Engineer: The target is an HTH cro/C1-type domain-containing protein from Bacillota, possibly just one domain of it: MTRLDFINKASEKLKLIRIENQFTQDKMADILGISKKTLVQIEKGRSTLSWAGSVTLCTIFRNSEILEMTFGGDPQDIILSLAFTDYERKEKTMGGKVWWINIKWTDEFRIQQNIVSEHYRILDGQDRRICSSFDYGFIKTRLQELSDDCGV

The starting design is a 67-residue minibinder: DRRARRIRDALLLEAVEAVKSGEIEAMERALEAAREFKRQIGEDSEYYAEMENQAEYLERRIKEARQ

Where do they meet?

Analyst: Binder helix 1 lies against the target's helical residues L16, I19, I66 and M69, bordered by charged E12, K13, E20 and E65. Binder helix 3 shares M69 and reaches target E68, V98 and W99, plus loop residues I115 and V116. All structures and effects on binding here are computed predictions, not measurements.

Engineer: Would the L13Q variant bind the target more weakly than the starting design, or more strongly?

Analyst: More weakly, most likely. Binder L13, on helix 1, rests against target L16 and I19. With glutamine, no reliable binding arrangement emerges, perhaps because a polar amide suits that hydrophobic patch poorly.

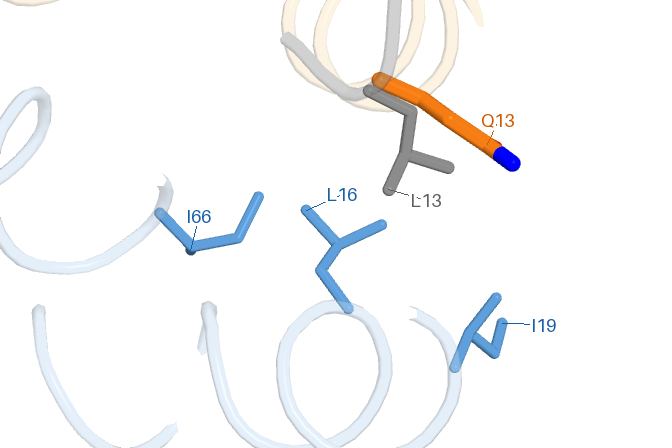
L13Q, with the old side chain in gray, the new in orange, and target L16, I19 and I66 in blue. Each close-up shows one of several predicted models, with close polar atoms joined by dashes; a bond that most other predictions lack is treated as absent in the text.

Engineer: Does R5K cost us anything in binding?

Analyst: No, predicted binding holds. Arginine and lysine at this helix 1 position are both positive, and both only graze target E12. With nothing gained, the starting design remains the running best.

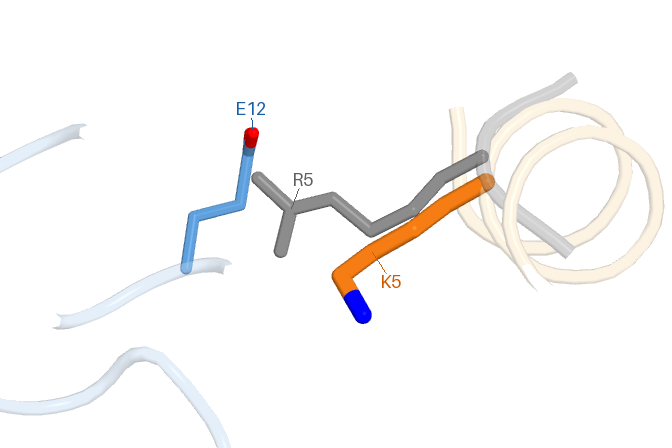
R5K beside target E12.

Engineer: Where does D9F/R60F stand relative to the running best?

Analyst: Behind it in predicted binding. Binder D9 on helix 1 touches target L16, while R60 on helix 3 lies against target V98 and hydrogen-bonds to its backbone. Phenylalanine's side chain cannot make that bond, but the variant's placement is uncertain and neither substitution can be blamed alone.

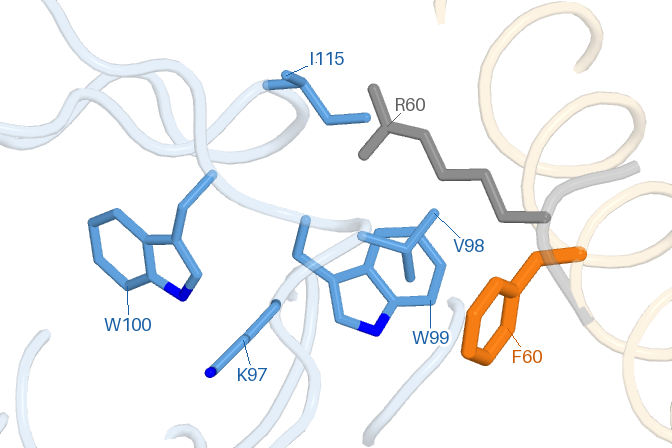
R60F with target K97, V98, W99, W100 and I115.

Engineer: Would Y57R weaken binding or strengthen it?

Analyst: Weaken it, by the prediction. Binder Y57 on helix 3 nestles among target E68, M69, V98 and W99 and hydrogen-bonds to E65. The arginine variant finds no dependable fit, suggesting that a positive charge near those glutamates cannot replace the aromatic ring.

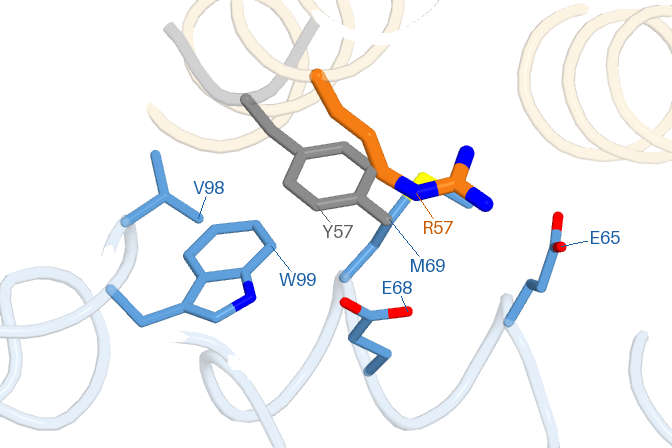
Y57R with target E65, E68, M69, V98 and W99.

Engineer: Is there a binding cost to R8N/V16R?

Analyst: Yes, a loss is predicted. On helix 1, R8 forms a salt bridge with target E12, though it also lies near positive K13, and V16 sits against target E65, I66 and M69. The variant cannot be placed with confidence. Removing the bridge or crowding the valine's site could each be responsible.

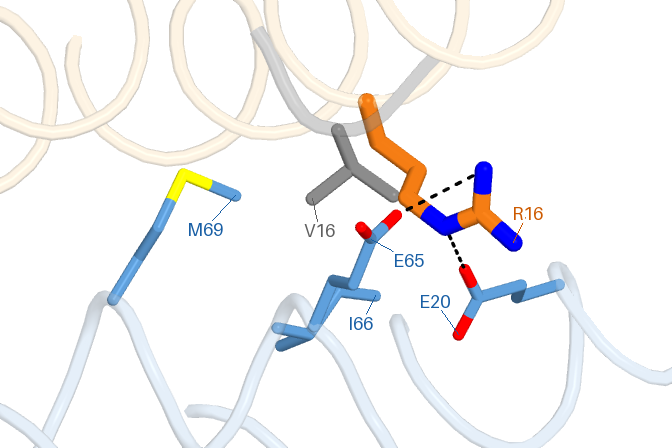
V16R with target E20, E65, I66 and M69.

Engineer: How does L13Y compare with the running best?

Analyst: It is predicted to fall behind. Leucine's contacts with target L16 and I19 again give way to an uncertain complex. Tyrosine is bulkier and, like glutamine, has a polar end, so this spot seems to prefer a compact nonpolar side chain.

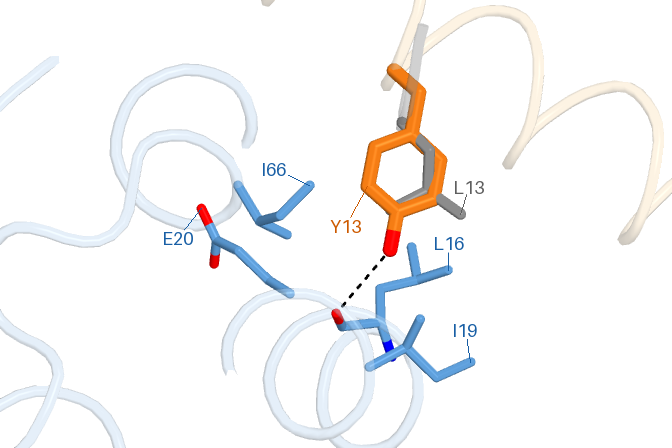
L13Y with target L16, I19, E20 and I66.

Engineer: Would the E56I variant bind more weakly or more strongly?

Analyst: Far more strongly, the prediction says. Glutamate on helix 3 leans on target I115, whereas isoleucine meets V98 and W99, a hydrophobic surface that plausibly suits it better than it suits a charge.

Other contacts shift too. Binder N53 gains a hydrogen bond to the target's M69 backbone and contact with W99, and binder Q54 reaches M69. Binder V16 leaves M69, and binder K20 loses both its salt bridge to target E20 and its contact with E65. This variant becomes the running best.

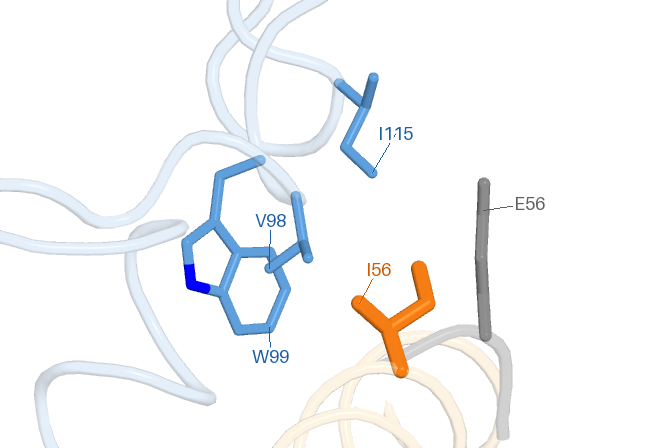
E56I with target V98, W99 and I115.

Engineer: Does N53L cost us any binding?

Analyst: Yes, modelled binding drops. Leucine keeps this helix 3 position in touch with target W99 and V116, but gives up asparagine's hydrogen bond to the M69 backbone. That bond probably explains the difference, and N53 stays.

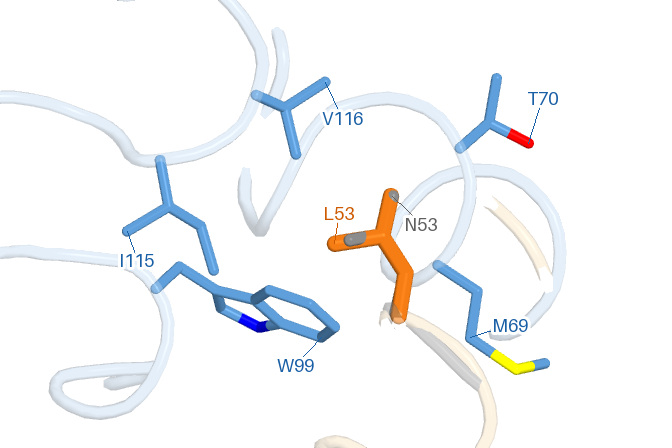
N53L with target M69, T70, W99, I115 and V116.

Engineer: Where does V16N stand against the running best?

Analyst: Far behind in predicted binding. Binder V16 now lies against target E20 and I66, and with asparagine no convincing complex forms. The two side chains are similar in size, so the likely trouble is a polar group beside I66.

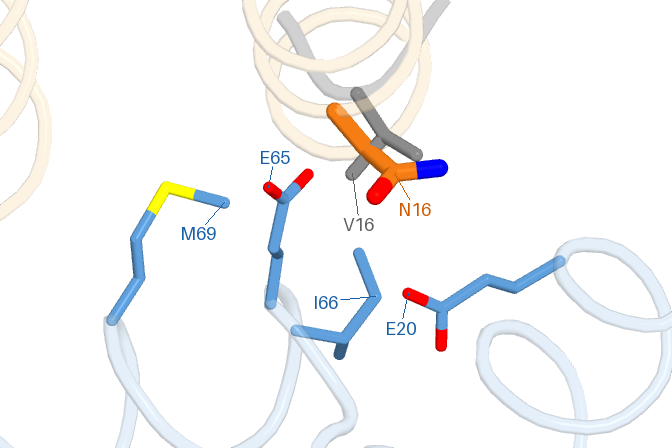
V16N with target E20, E65, I66 and M69.

Engineer: Would E50Q/R60N make binding weaker or stronger?

Analyst: Weaker, most likely. On helix 3, E50 has a salt bridge to target K13 while sitting near negative E12. Glutamine instead hydrogen-bonds to K13 and the M69 backbone. Binder R60 now bridges to target E68, and asparagine keeps only the V98 contact. Binder R61 picks up a bridge to E68, apparently too little compensation, though the two substitutions' effects cannot be separated.

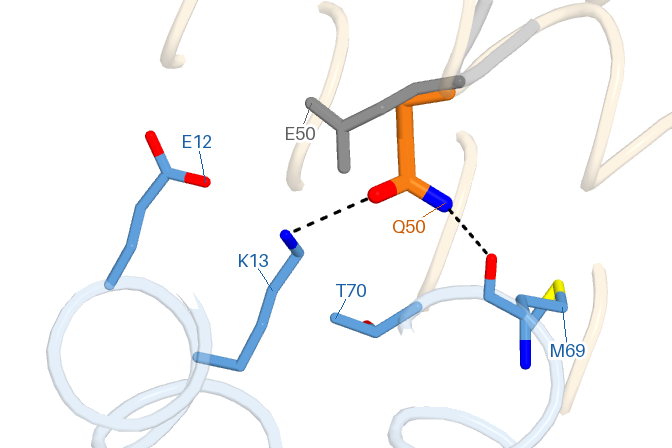
E50Q with target E12, K13, M69 and T70.

Engineer: Do we give up any binding with Q54A?

Analyst: No, it gains predicted binding and is carried forward. Glutamine on helix 3 presses against target M69, while alanine hardly reaches it. The contacts alone don't explain the gain. Alanine may relieve crowding or stabilize the helix.

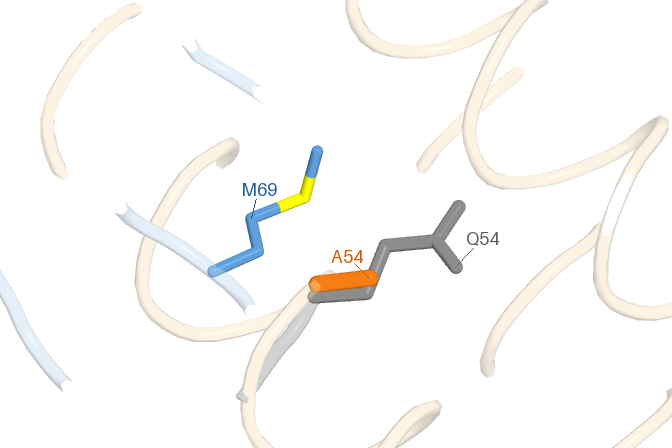
Q54A beside target M69.

Engineer: Where does E52Q stand?

Analyst: Level with the running best, as modelled. Neither glutamate nor glutamine makes a lasting target contact from this helix 3 position, so the charge seems unimportant. The substitution is not kept.

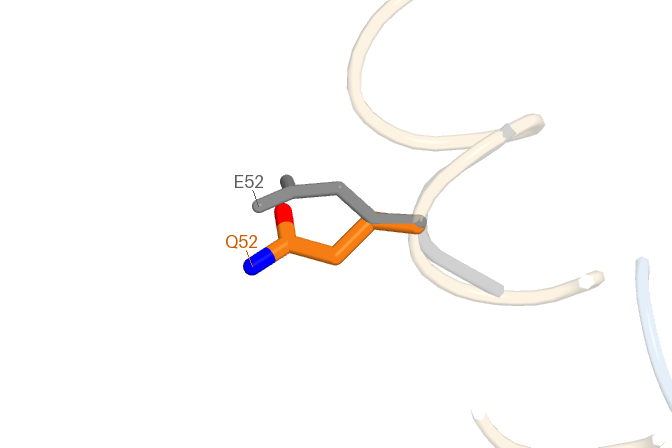
E52Q, with no target residue near enough to draw.

Engineer: Would the R5D variant bind more weakly or more strongly?

Analyst: Probably neither; the predictions are roughly equal. Aspartate loses arginine's glancing contact with target E12, and binder R8 loses its salt bridge there. A new bridge from binder E46 to target K9 may compensate. R5 stays.

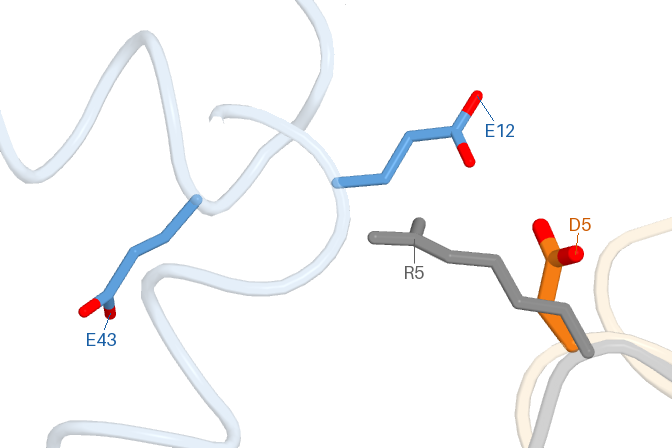
R5D with target E12 and E43.

Engineer: Does D9M/I56M cost us anything?

Analyst: Yes, a large loss of binding is predicted. Binder D9 touches target L16, and binder I56 covers V98 and W99, but with both methionines the binding arrangement is unresolved. A longer, flexible chain may fit poorly at 56, although the loss could equally come from position 9.

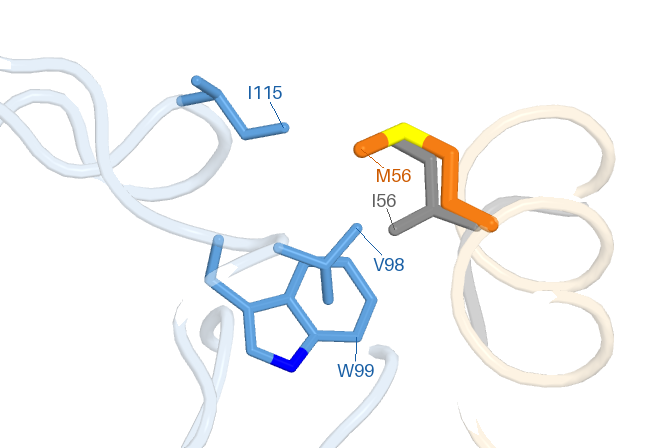
I56M with target V98, W99 and I115.

Engineer: How does I56S place against the running best?

Analyst: Behind it, by the prediction. Small, polar serine keeps no consistent hold on the target where isoleucine meets V98 and W99. That supports the idea that nonpolar contact matters at this position.

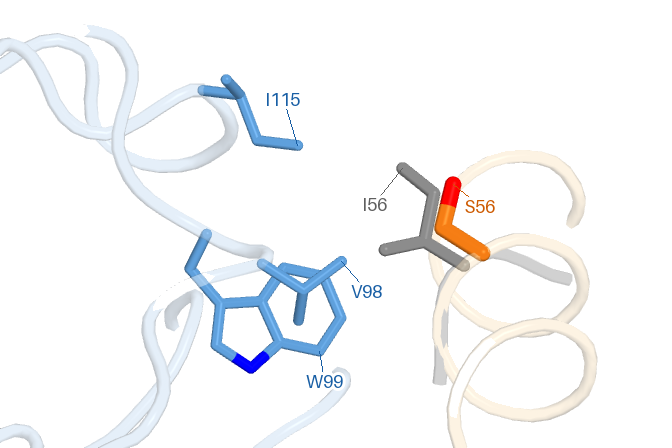
I56S with target V98, W99 and I115.

Engineer: Would L12F/R61K weaken binding or strengthen it?

Analyst: Strengthen it, according to the prediction. On helix 1, L12 currently contacts target L16 and M69, and phenylalanine extends that to K13 and I66. On helix 3, R61 has a salt bridge to target E65, which lysine only brushes. Binder R5 and R8 also settle against target E12 and K13 respectively, while binder E46 comes near the like-charged E12.

The larger ring plausibly fills the space better, but neither substitution is tested alone. Both enter the running best.

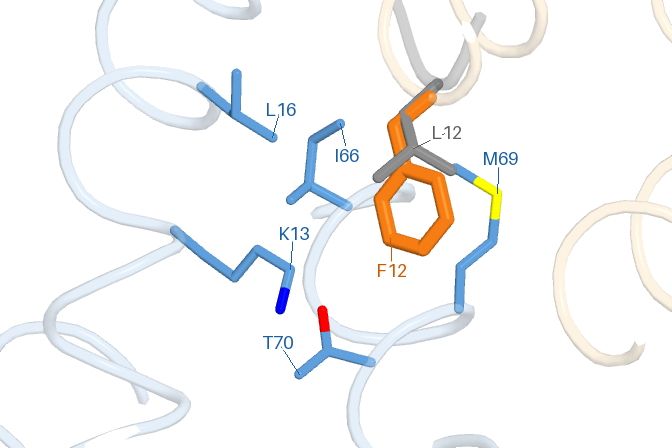
L12F with target K13, L16, I66, M69 and T70.

Engineer: Is any binding lost with I56V?

Analyst: No, it is expected to hold. Valine touches target V98 and W99 just as isoleucine does, so a slightly smaller branched hydrophobic side chain seems sufficient. The running best keeps I56.

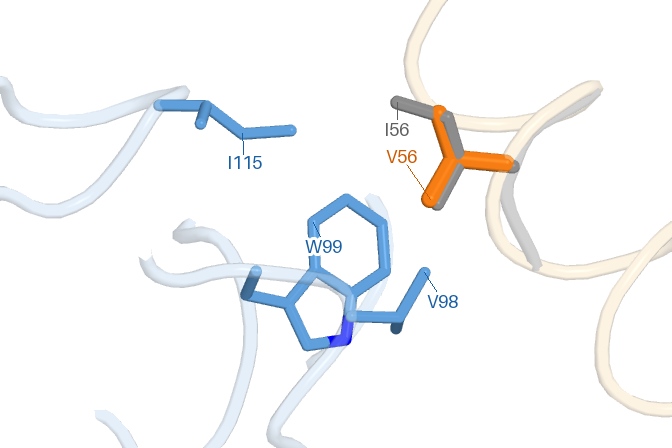
I56V with target V98, W99 and I115.

Engineer: Where does D9A/L13M stand relative to the running best?

Analyst: Far behind in computed binding. Alanine still touches target L16, and methionine keeps L16 and I19 while adding E20. Binder R5 and R8 lose their close fit against target E12 and K13, and binder E46 moves away from E12. These changes don't readily explain so large a drop, or show which substitution causes it.

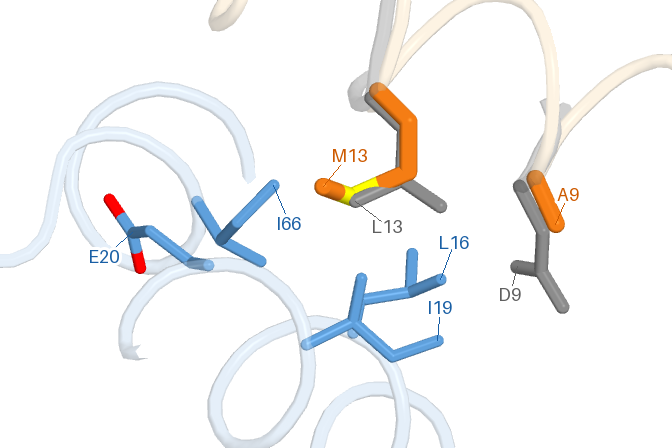
D9A/L13M with target L16, I19, E20 and I66.

Engineer: Which design is best overall?

Analyst: The one carrying L12F/Q54A/E56I/R61K. It is predicted to bind far better than the start, with a confidently modelled interface. Its sequence is: DRRARRIRDALFLEAVEAVKSGEIEAMERALEAAREFKRQIGEDSEYYAEMENAAIYLERKIKEARQ

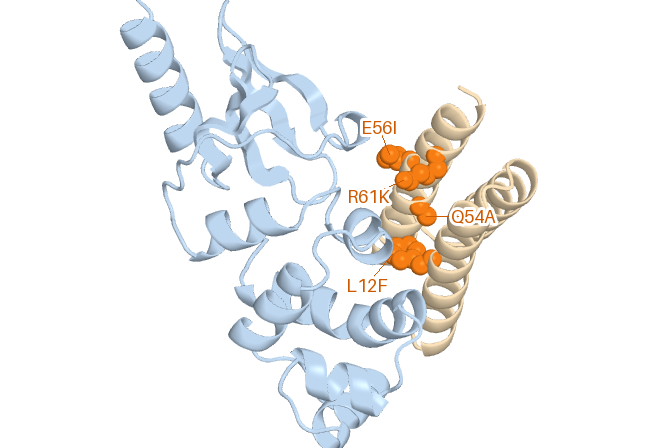
The final complex, with the target in pale blue, the binder in pale orange, and the side chains that differ from the start as orange spheres.

Engineer: What does this target want from a binder?

Analyst: The predictions favor a hydrophobic face spread over two helices. On binder helix 1, that means F12 against target L16, I66 and M69, leucine at 13 against L16 and I19, and valine at 16 against I66. The evidence for F12 comes paired with K61.

On binder helix 3, they favor isoleucine or valine at 56 against target V98 and W99, and alanine over glutamine at 54. Two binder residues combine packing with hydrogen bonds: N53 to the target's M69 backbone, and Y57 to E65. Around them, binder R8, E50 and R60 form salt bridges with target E12, K13 and E68 respectively, though their individual worth is unresolved. Binder positions 5 and 52 tolerate the substitutions tried.

The predictions argue against polar side chains at binder positions 13, 16 and 56, leucine at 53, and arginine at 57. Replacing binder D9 also calls for caution: every variant that does so loses predicted binding, but always alongside a second substitution.